A tryptophan, with its broad double ring, marked one end of the binding site on this glycolipid transfer protein domain-containing protein from Ascidiacea, the sea squirts. Beyond it ran a largely helical surface of nonpolar side chains and the occasional lysine. A script made substitutions in a 65-residue minibinder against this site, and each mutant was compared with the parent sequence, meaning the best design up to that point. Every structure, gain, loss and tie described here was computed rather than measured.

Target sequence: MDRYLSAWDELIRFLNSMGKAFTFVSSDVVEKVGILREFRKSSNSEHYETVEKMIKFEKENNLINRQQAPSKTVTAYGSRTLLRLHRALKFLLILIGKLAHNEDEGKVSLMGYNAYHSSPMSKYHPWIVQKAVGLAVYMLPDRSTFIKKMCQDLTEQQIADTMGVCSESMDAVYEFTNALYSKYDVMEIP

Starting binder: MKWEKKYEKLIDKFYENSDKMSDDEKYDKAIKLIEVAYKYAQNGDDDEEKYLKLLEEIDEEDDDN

Backbone model:
Amino acid sequence: MDRYLSAWDELIRFLNSMGKAFTFVSSDVVEKVGILREFRKSSNSEHYETVEKMIKFEKENNLINRQQAPSKTVTAYGSRTLLRLHRALKFLLILIGKLAHNEDEGKVSLMGYNAYHSSPMSKYHPWIVQKAVGLAVYMLPDRSTFIKKMCQDLTEQQIADTMGVCSESMDAVYEFTNALYSKYDVMEIP
Amino acid sequence: MKWEKKYEKLIDKFYENSDKMSDDEKYDKAIKLIEVAYKYAQNGDDDEEKYLKLLEEIDEEDDDN
């Protein structure tokens, strides 16, 4: 769990480099990471050491679909919260891969649009949020400008190669987590 | 429902006018529209008049006074 959340701290930096149009996404991710850290600090912390332990614990205690929030400051249980991060991870890994390989004719707005609609996020978003995401990806800078914002210590090619390796590593994490949610039949939480 | 149709029209207007706007104008308009949709998604219940009023304020900013 803690390494999963630390990886998300790095992805939050990436989200913040995408521009102000994505502030709503980065704020949502920060909140969800915070929720999972609260469970790691709680009296139930041992049940939240791994994703699998969390899913098993919450399933055994009928918390997977619990509508009532755990507290005033914790708005959802861990398995629902992480599943939403998991769906967002698919969007990000696709987008990073497209940026690395200069896909979609090099059009970053098209990369973002296609990544969003290829990820599970879009099917769980209401129509109005889908329109807002469409506008946000429209406002993305071109690839060279985007890459130049990310790190001044590396060349554009070094950043692109790093993004390709990151996308592959993210895909491995995604597939492992996805298999756990499928194994316990908890994938279809809204 | 009335505010949803207004939102869609403002999105269409944004894309139609994008060539006529500076980068700063596009960013400012886009962020305001995105923030309205995000507020709606966070609250979930709603005073549709509140959102319609916000959209009318955004639309009025386009008009030369």

The binder initially met the target with two helices. From the first, Trp3, Glu4, Tyr7 and Glu8 gathered around the target's Trp127 and Ile128, while Phe14 and Tyr15 covered its Leu135 and Tyr138. The second stretched from the target's Met139, past Lys20 and Phe24, to Ile128.

E8I, when placed in the parent sequence, left predicted binding where it was. Glutamate and isoleucine both rested against the target's Trp127, so the more hydrophobic side chain found no new partner. The substitution was not kept.

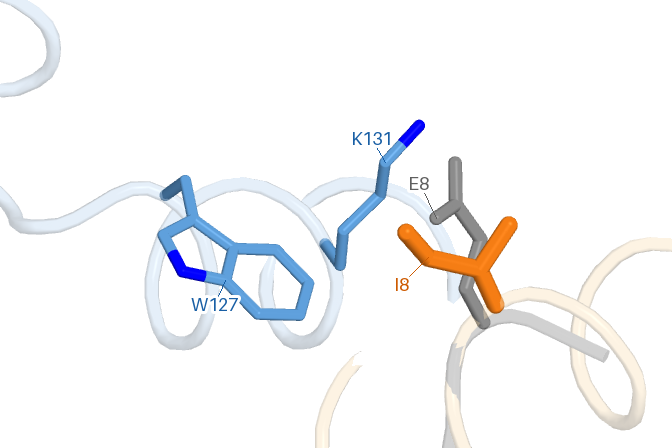
E8I beside the target's Trp127 and Lys131, with the old side chain in gray, the new one in orange and target residues in blue. Only one of the repeated predictions is pictured each time, with dashes for its possible hydrogen bonds; some don't hold up in repeat predictions, and the text doesn't count them.

The I31L and Y38G mutant was predicted to perform on a par with the parent sequence, which stayed in place. Leu31 added the target's Ala21 to an existing contact with Lys20, while Gly38 gave up most of the tyrosine's contact with target Phe24. Elsewhere, binder Glu4 reached Ile128 and binder Tyr27 formed a hydrogen bond to the Lys20 backbone. Gains and losses may have canceled.

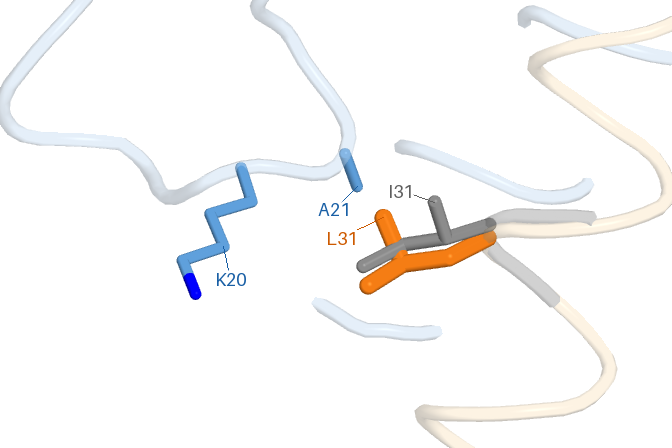
I31L near the target's Lys20 and Ala21.

For I31Q with I34E, the computed binding outlook was negative, and the pair was dropped. Ile31 had touched the target's Lys20, and Ile34 had sat among its Ala21, Phe24, Leu135 and Ala136. The mutant could not be placed reliably on the target. Burying a charge in that nonpolar patch was a plausible cause, though the two substitutions were not separated.

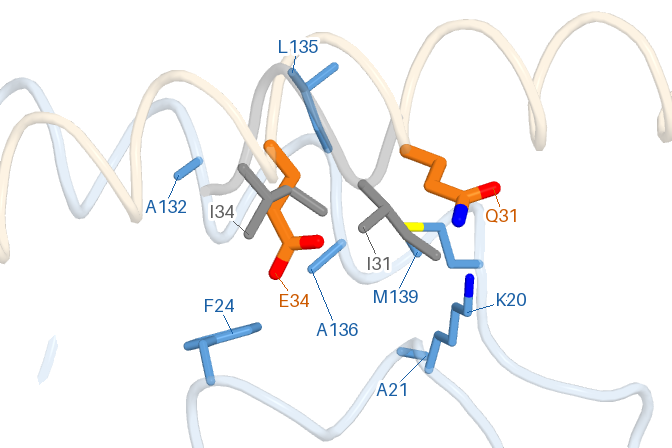
I34E and I31Q with the target's Lys20, Ala21, Phe24, Leu135 and neighboring residues.

Introducing Y38I shifted predicted binding favorably, and this mutant became the parent sequence. On the second helix, tyrosine had contacted only the target's Phe24, whereas isoleucine reached Ala132 as well. A compact, branched hydrocarbon probably fitted the space beside these nonpolar residues better than a long ring tipped with a hydroxyl.

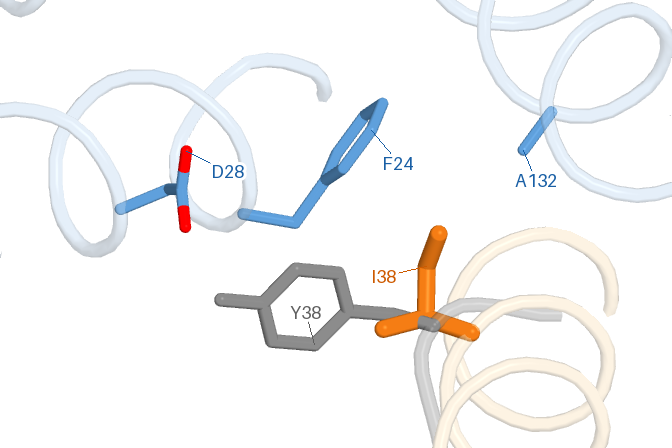
Y38I among the target's Phe24, Asp28 and Ala132.

Against the target, the form carrying S18A and D23F was expected to do about as well as the parent sequence. Alanine lost Ser18's hydrogen bond to the target's Tyr138 and only grazed that residue. Phe23 settled against target Met139, where aspartate had made no lasting contact. This looked like an even trade, and the pair was set aside.

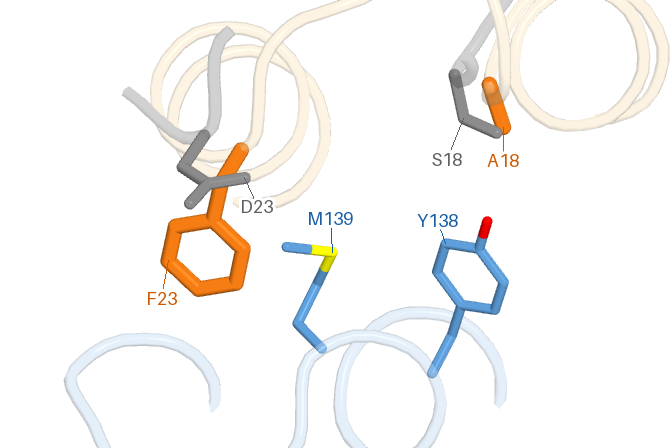
S18A and D23F alongside the target's Tyr138 and Met139.

The predicted effect of Y7F with D47L was unfavorable, so neither was retained. Phe7 preserved the tyrosine's contact with the target's Ile128 and added Trp127 and Lys131. Position 47, in a binder loop, had no stable contact with the target before or after. The contacts did not explain the decline.

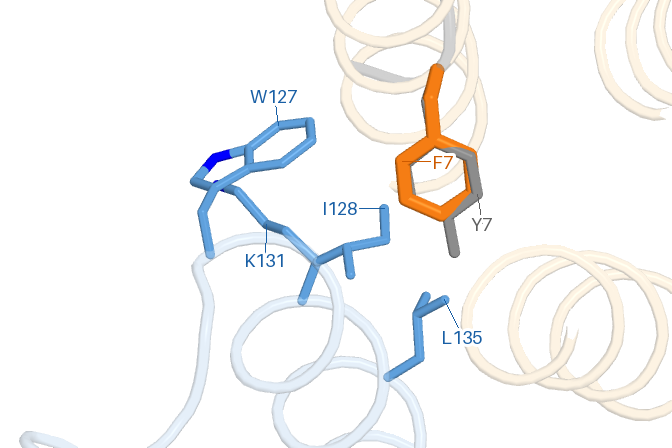
Y7F with the target's Trp127, Ile128, Lys131 and Leu135.

Putting I34V and I38V into the parent sequence weakened modelled binding. Valine is one carbon smaller than isoleucine, and both positions lost reach: Val34 no longer met the target's Ala21 or Ala136, and Val38 no longer met its Ala132. Hydrophobic character alone was apparently insufficient without the volume to fill the patch. Both isoleucines stayed.

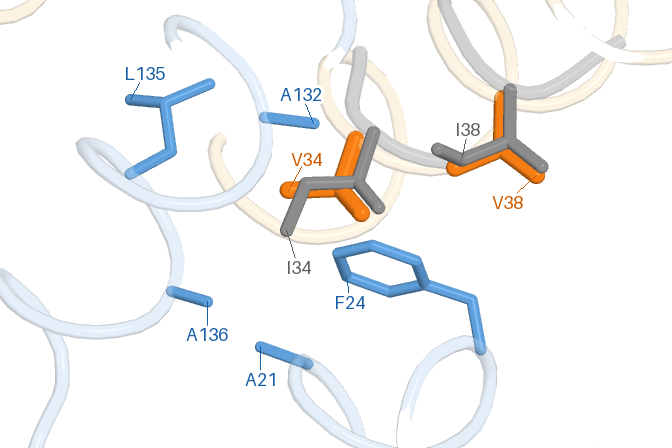
I34V and I38V facing the target's Ala21, Phe24, Ala132, Leu135 and Ala136.

The A37Q mutant was predicted to perform far worse than the parent sequence and was discarded. Ala37, on the second helix, had lain against the target's Ile128, and with glutamine no dependable bound arrangement emerged. Alanine's methyl group lets helices approach closely, so a longer, polar side chain probably had no room there.

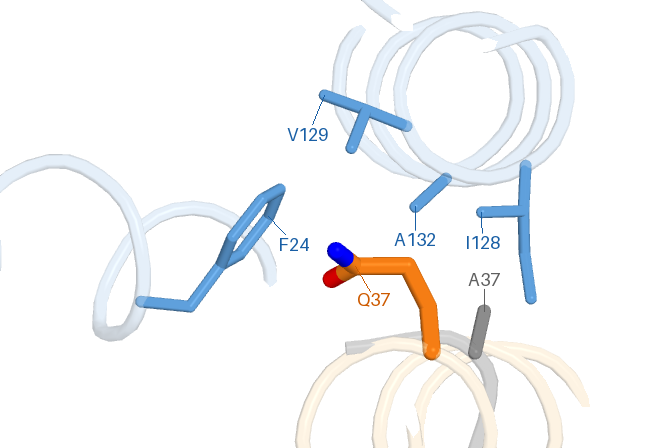
A37Q amid the target's Phe24, Ile128, Val129 and Ala132.

With E4L and I34T, the computed outlook for binding was strongly negative, and both were rejected. Glu4 had leaned on the target's Trp127 and Ile34 had occupied the patch around its Phe24 and Leu135, but the mutant's position was too uncertain to assign contacts. Suspicion fell on the smaller, polar threonine, since every replacement of Ile34 had accompanied a decline, although none was made alone.

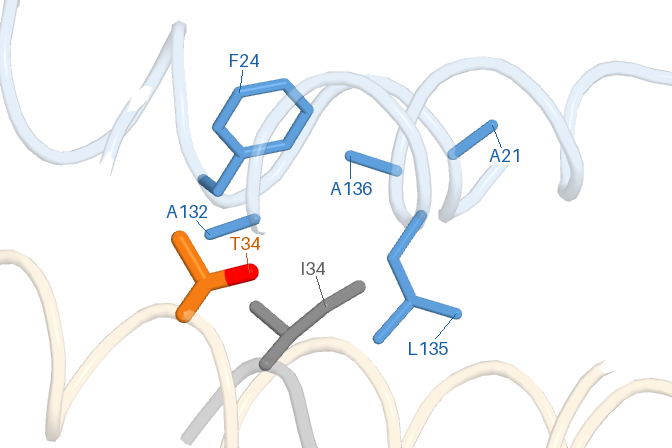
I34T opposite the target's Ala21, Phe24, Ala132, Leu135 and Ala136.

E8Q and Y27E together moved predicted binding in a favorable direction and entered the parent sequence. Gln8 exchanged contact with the target's Trp127 for a hydrogen bond to its Lys131. Glu27 stayed against target Lys20 but lost the tyrosine's contact with Met139 and its hydrogen bonds to the backbone of Lys20 and Ala21. The new hydrogen bond, a negative charge near lysine, or both may have outweighed those losses.

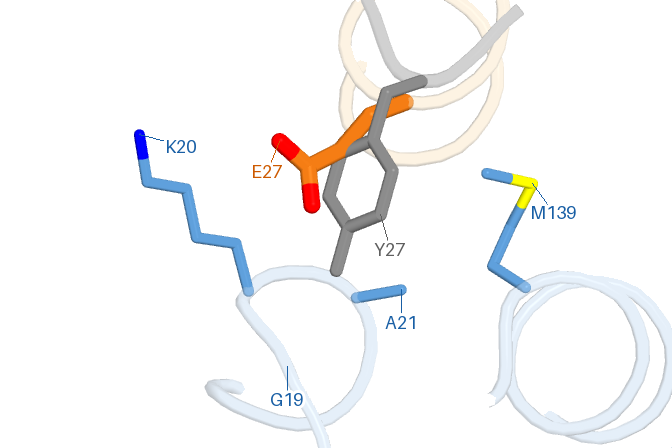
Y27E near the target's Gly19, Lys20, Ala21 and Met139.

The W3M and D62M form outperformed the parent sequence in the predictions and replaced it. Trp3 had contacted the target's Ile128, whereas the flexible Met3 lay against Trp127. Binder Tyr7 also gained contact with Lys131, while Ser18 lost some with Tyr138. Methionine sits well against aromatic rings, which may have helped. Position 62, on the third helix, had no steady target partner in either form, but an indirect contribution remained possible.

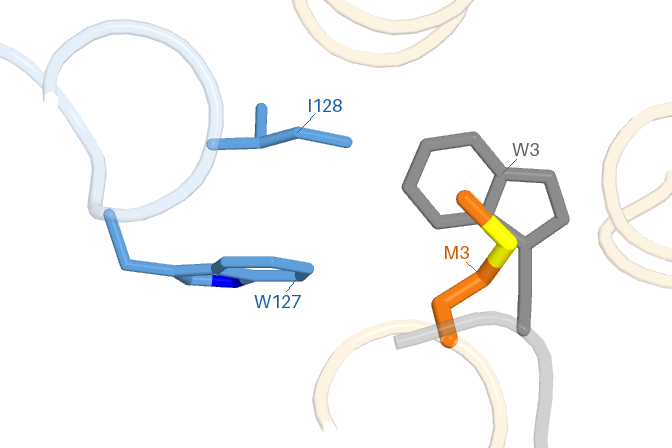
W3M beside the target's Trp127 and Ile128.

For I11V with D23F, the modelled binding outlook was positive, and both were carried forward. Val11, on the first helix, maintained isoleucine's contact with the target's Leu135, and Phe23 again reached its Met139, which aspartate had not. That added nonpolar contact was an appealing explanation. However, D23F had given no net gain alongside S18A, so either losing the serine had masked its benefit or Val11 mattered here.

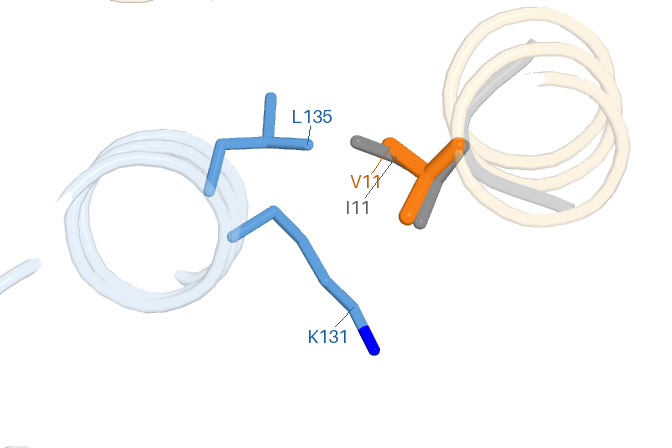
I11V next to the target's Lys131 and Leu135.

I31T, placed in this new parent sequence, made little difference to predicted binding and was not adopted. Isoleucine had rested on the target's Lys20, while threonine only brushed Lys20 and Ala21. The original contact apparently contributed little.

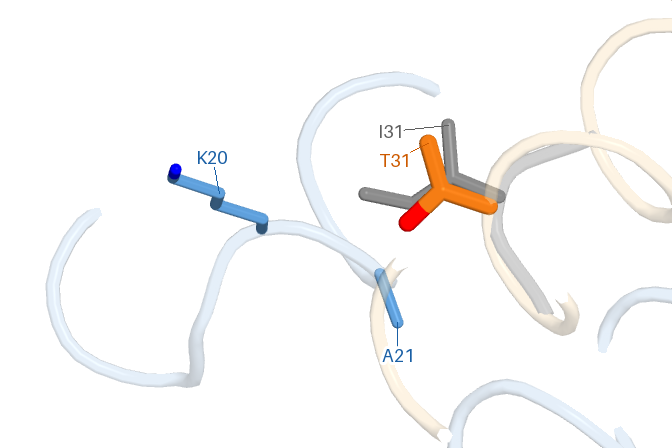
I31T with the target's Lys20 and Ala21.

The mutant combining F23L and I31D was computed to roughly match the parent sequence, which was retained. Leu23 kept just a trace of the phenylalanine's contact with the target's Met139, Asp31 skimmed its Lys20 and Ala21, and binder Glu27 lost touch with Lys20. Tolerance of both lighter contact and a new charge suggested that this edge of the interface was forgiving.

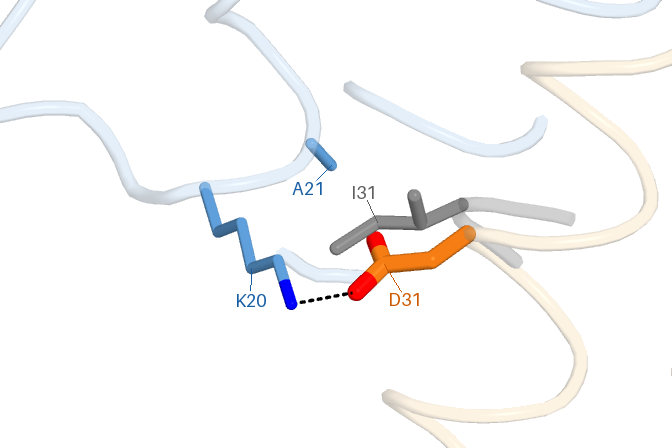
I31D by the target's Lys20 and Ala21.

The binding forecast for Q8R was neutral, so Gln8 stayed. Arginine gained contact with the target's Trp127 and remained against its Lys131, but it lost glutamine's hydrogen bond and brought positive charge close to that lysine. The extra surface may have been offset by poorer electrostatics.

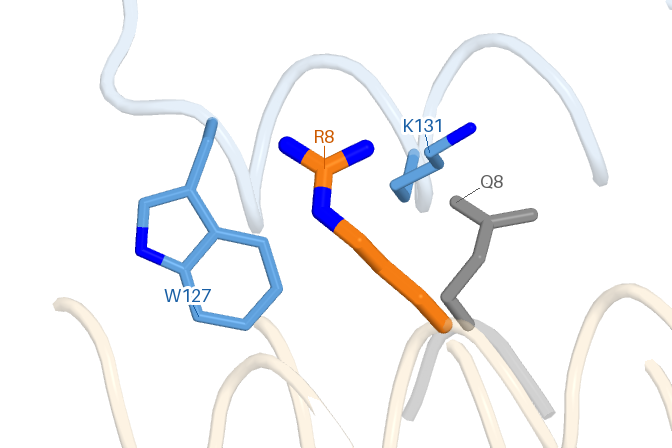
Q8R near the target's Trp127 and Lys131.

Adding Q42R to the parent sequence left expected binding essentially unchanged, and it was not kept. Gln42, on the second helix, had no persistent target contact, and arginine only just reached the target's Asp28 and Glu31. The charges were complementary, but the encounter was probably too glancing to matter.

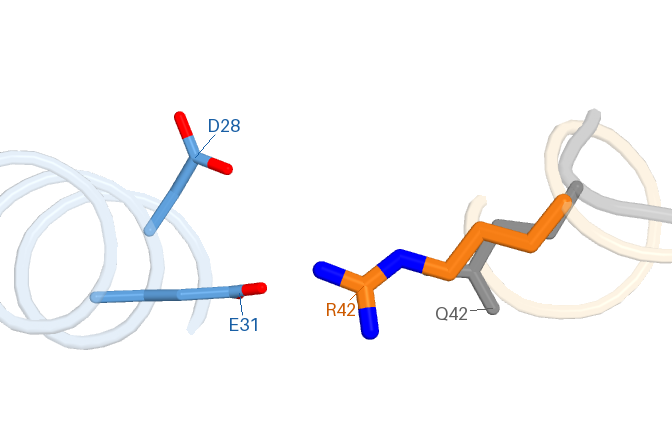
Q42R with the target's Asp28 and Glu31.

Against the target, the Y7F and E61I form came out level with the parent sequence in the predictions and was passed over. Phe7 met the same target residues as tyrosine, namely Trp127, Ile128 and Lys131, while position 61 on the third helix made no regular contact either way. The hydroxyl seemed dispensable, hinting that D47L lay behind the earlier decline with Y7F, although the parent sequence had since changed.

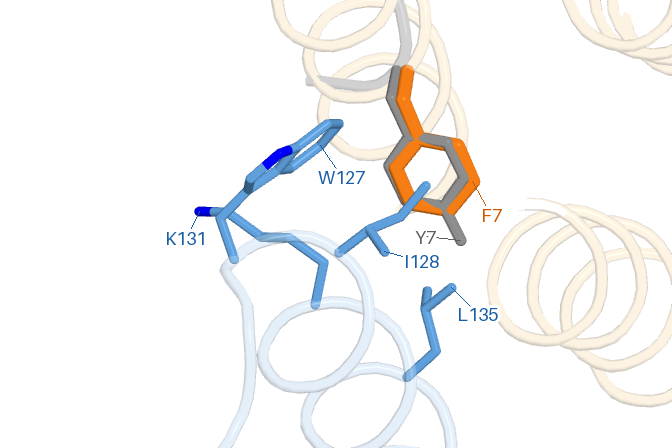
Y7F among the target's Trp127, Ile128, Lys131 and Leu135.

For E4L with I31T, the predicted outlook was neutral, and the parent sequence stood. Leu4 added the target's Ile128 to glutamate's contact with Trp127, while Thr31 again made only faint contact with Lys20 and Ala21. Trp127 also gained binder Gln8 as a neighbor and lost Tyr7. The tolerance of E4L here strengthened the case that I34T had driven the large drop when those two were paired.

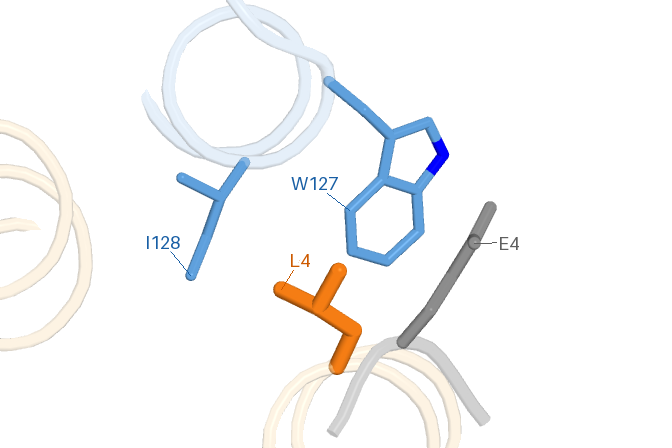
E4L alongside the target's Trp127 and Ile128.

The best design overall carried W3M, E8Q, I11V, D23F, Y27E, Y38I and D62M. It was predicted to be far better than the starting binder, with a confidently modelled interface.

Final binder: MKMEKKYQKLVDKFYENSDKMSFDEKEDKAIKLIEVAIKYAQNGDDDEEKYLKLLEEIDEEMDDN

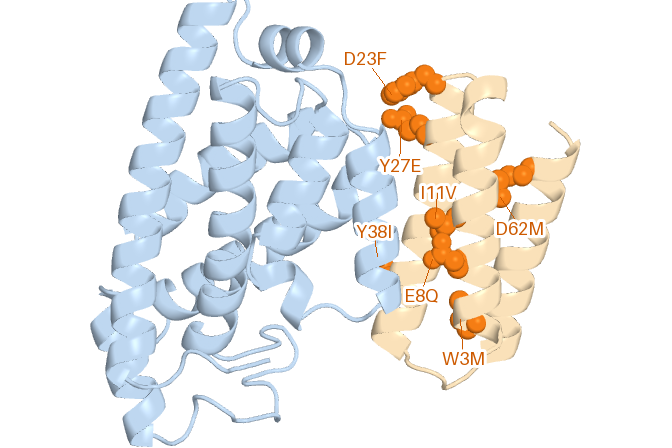
The whole final complex, with the target in pale blue, the binder in pale orange and side chains that differ from the start as orange spheres.

Above all, the predictions favored a closely fitted, nonpolar face on the binder's second helix. That meant isoleucine at position 34 for the target's Ala21, Phe24, Ala132, Leu135 and Ala136, a small alanine at 37 against Ile128, and isoleucine at 38 against Phe24, the only gain traced to a single substitution. Binder Phe14 and Tyr15 provided aromatic cover for Leu135 and Tyr138, though they were never varied.

Around this center, the evidence came from paired substitutions. The favored combination put the binder's Met3 against the target's Trp127, Gln8 within hydrogen-bonding reach of Lys131, Val11 on Leu135, Phe23 on Met139 and Glu27 beside Lys20. Binder position 7 could hold either tyrosine or phenylalanine in that setting, and position 31 accepted nonpolar, polar and acidic side chains. The changes to avoid, by these predictions, were charge or polarity at position 34, shrinking 34 and 38 together, and a long polar side chain at 37.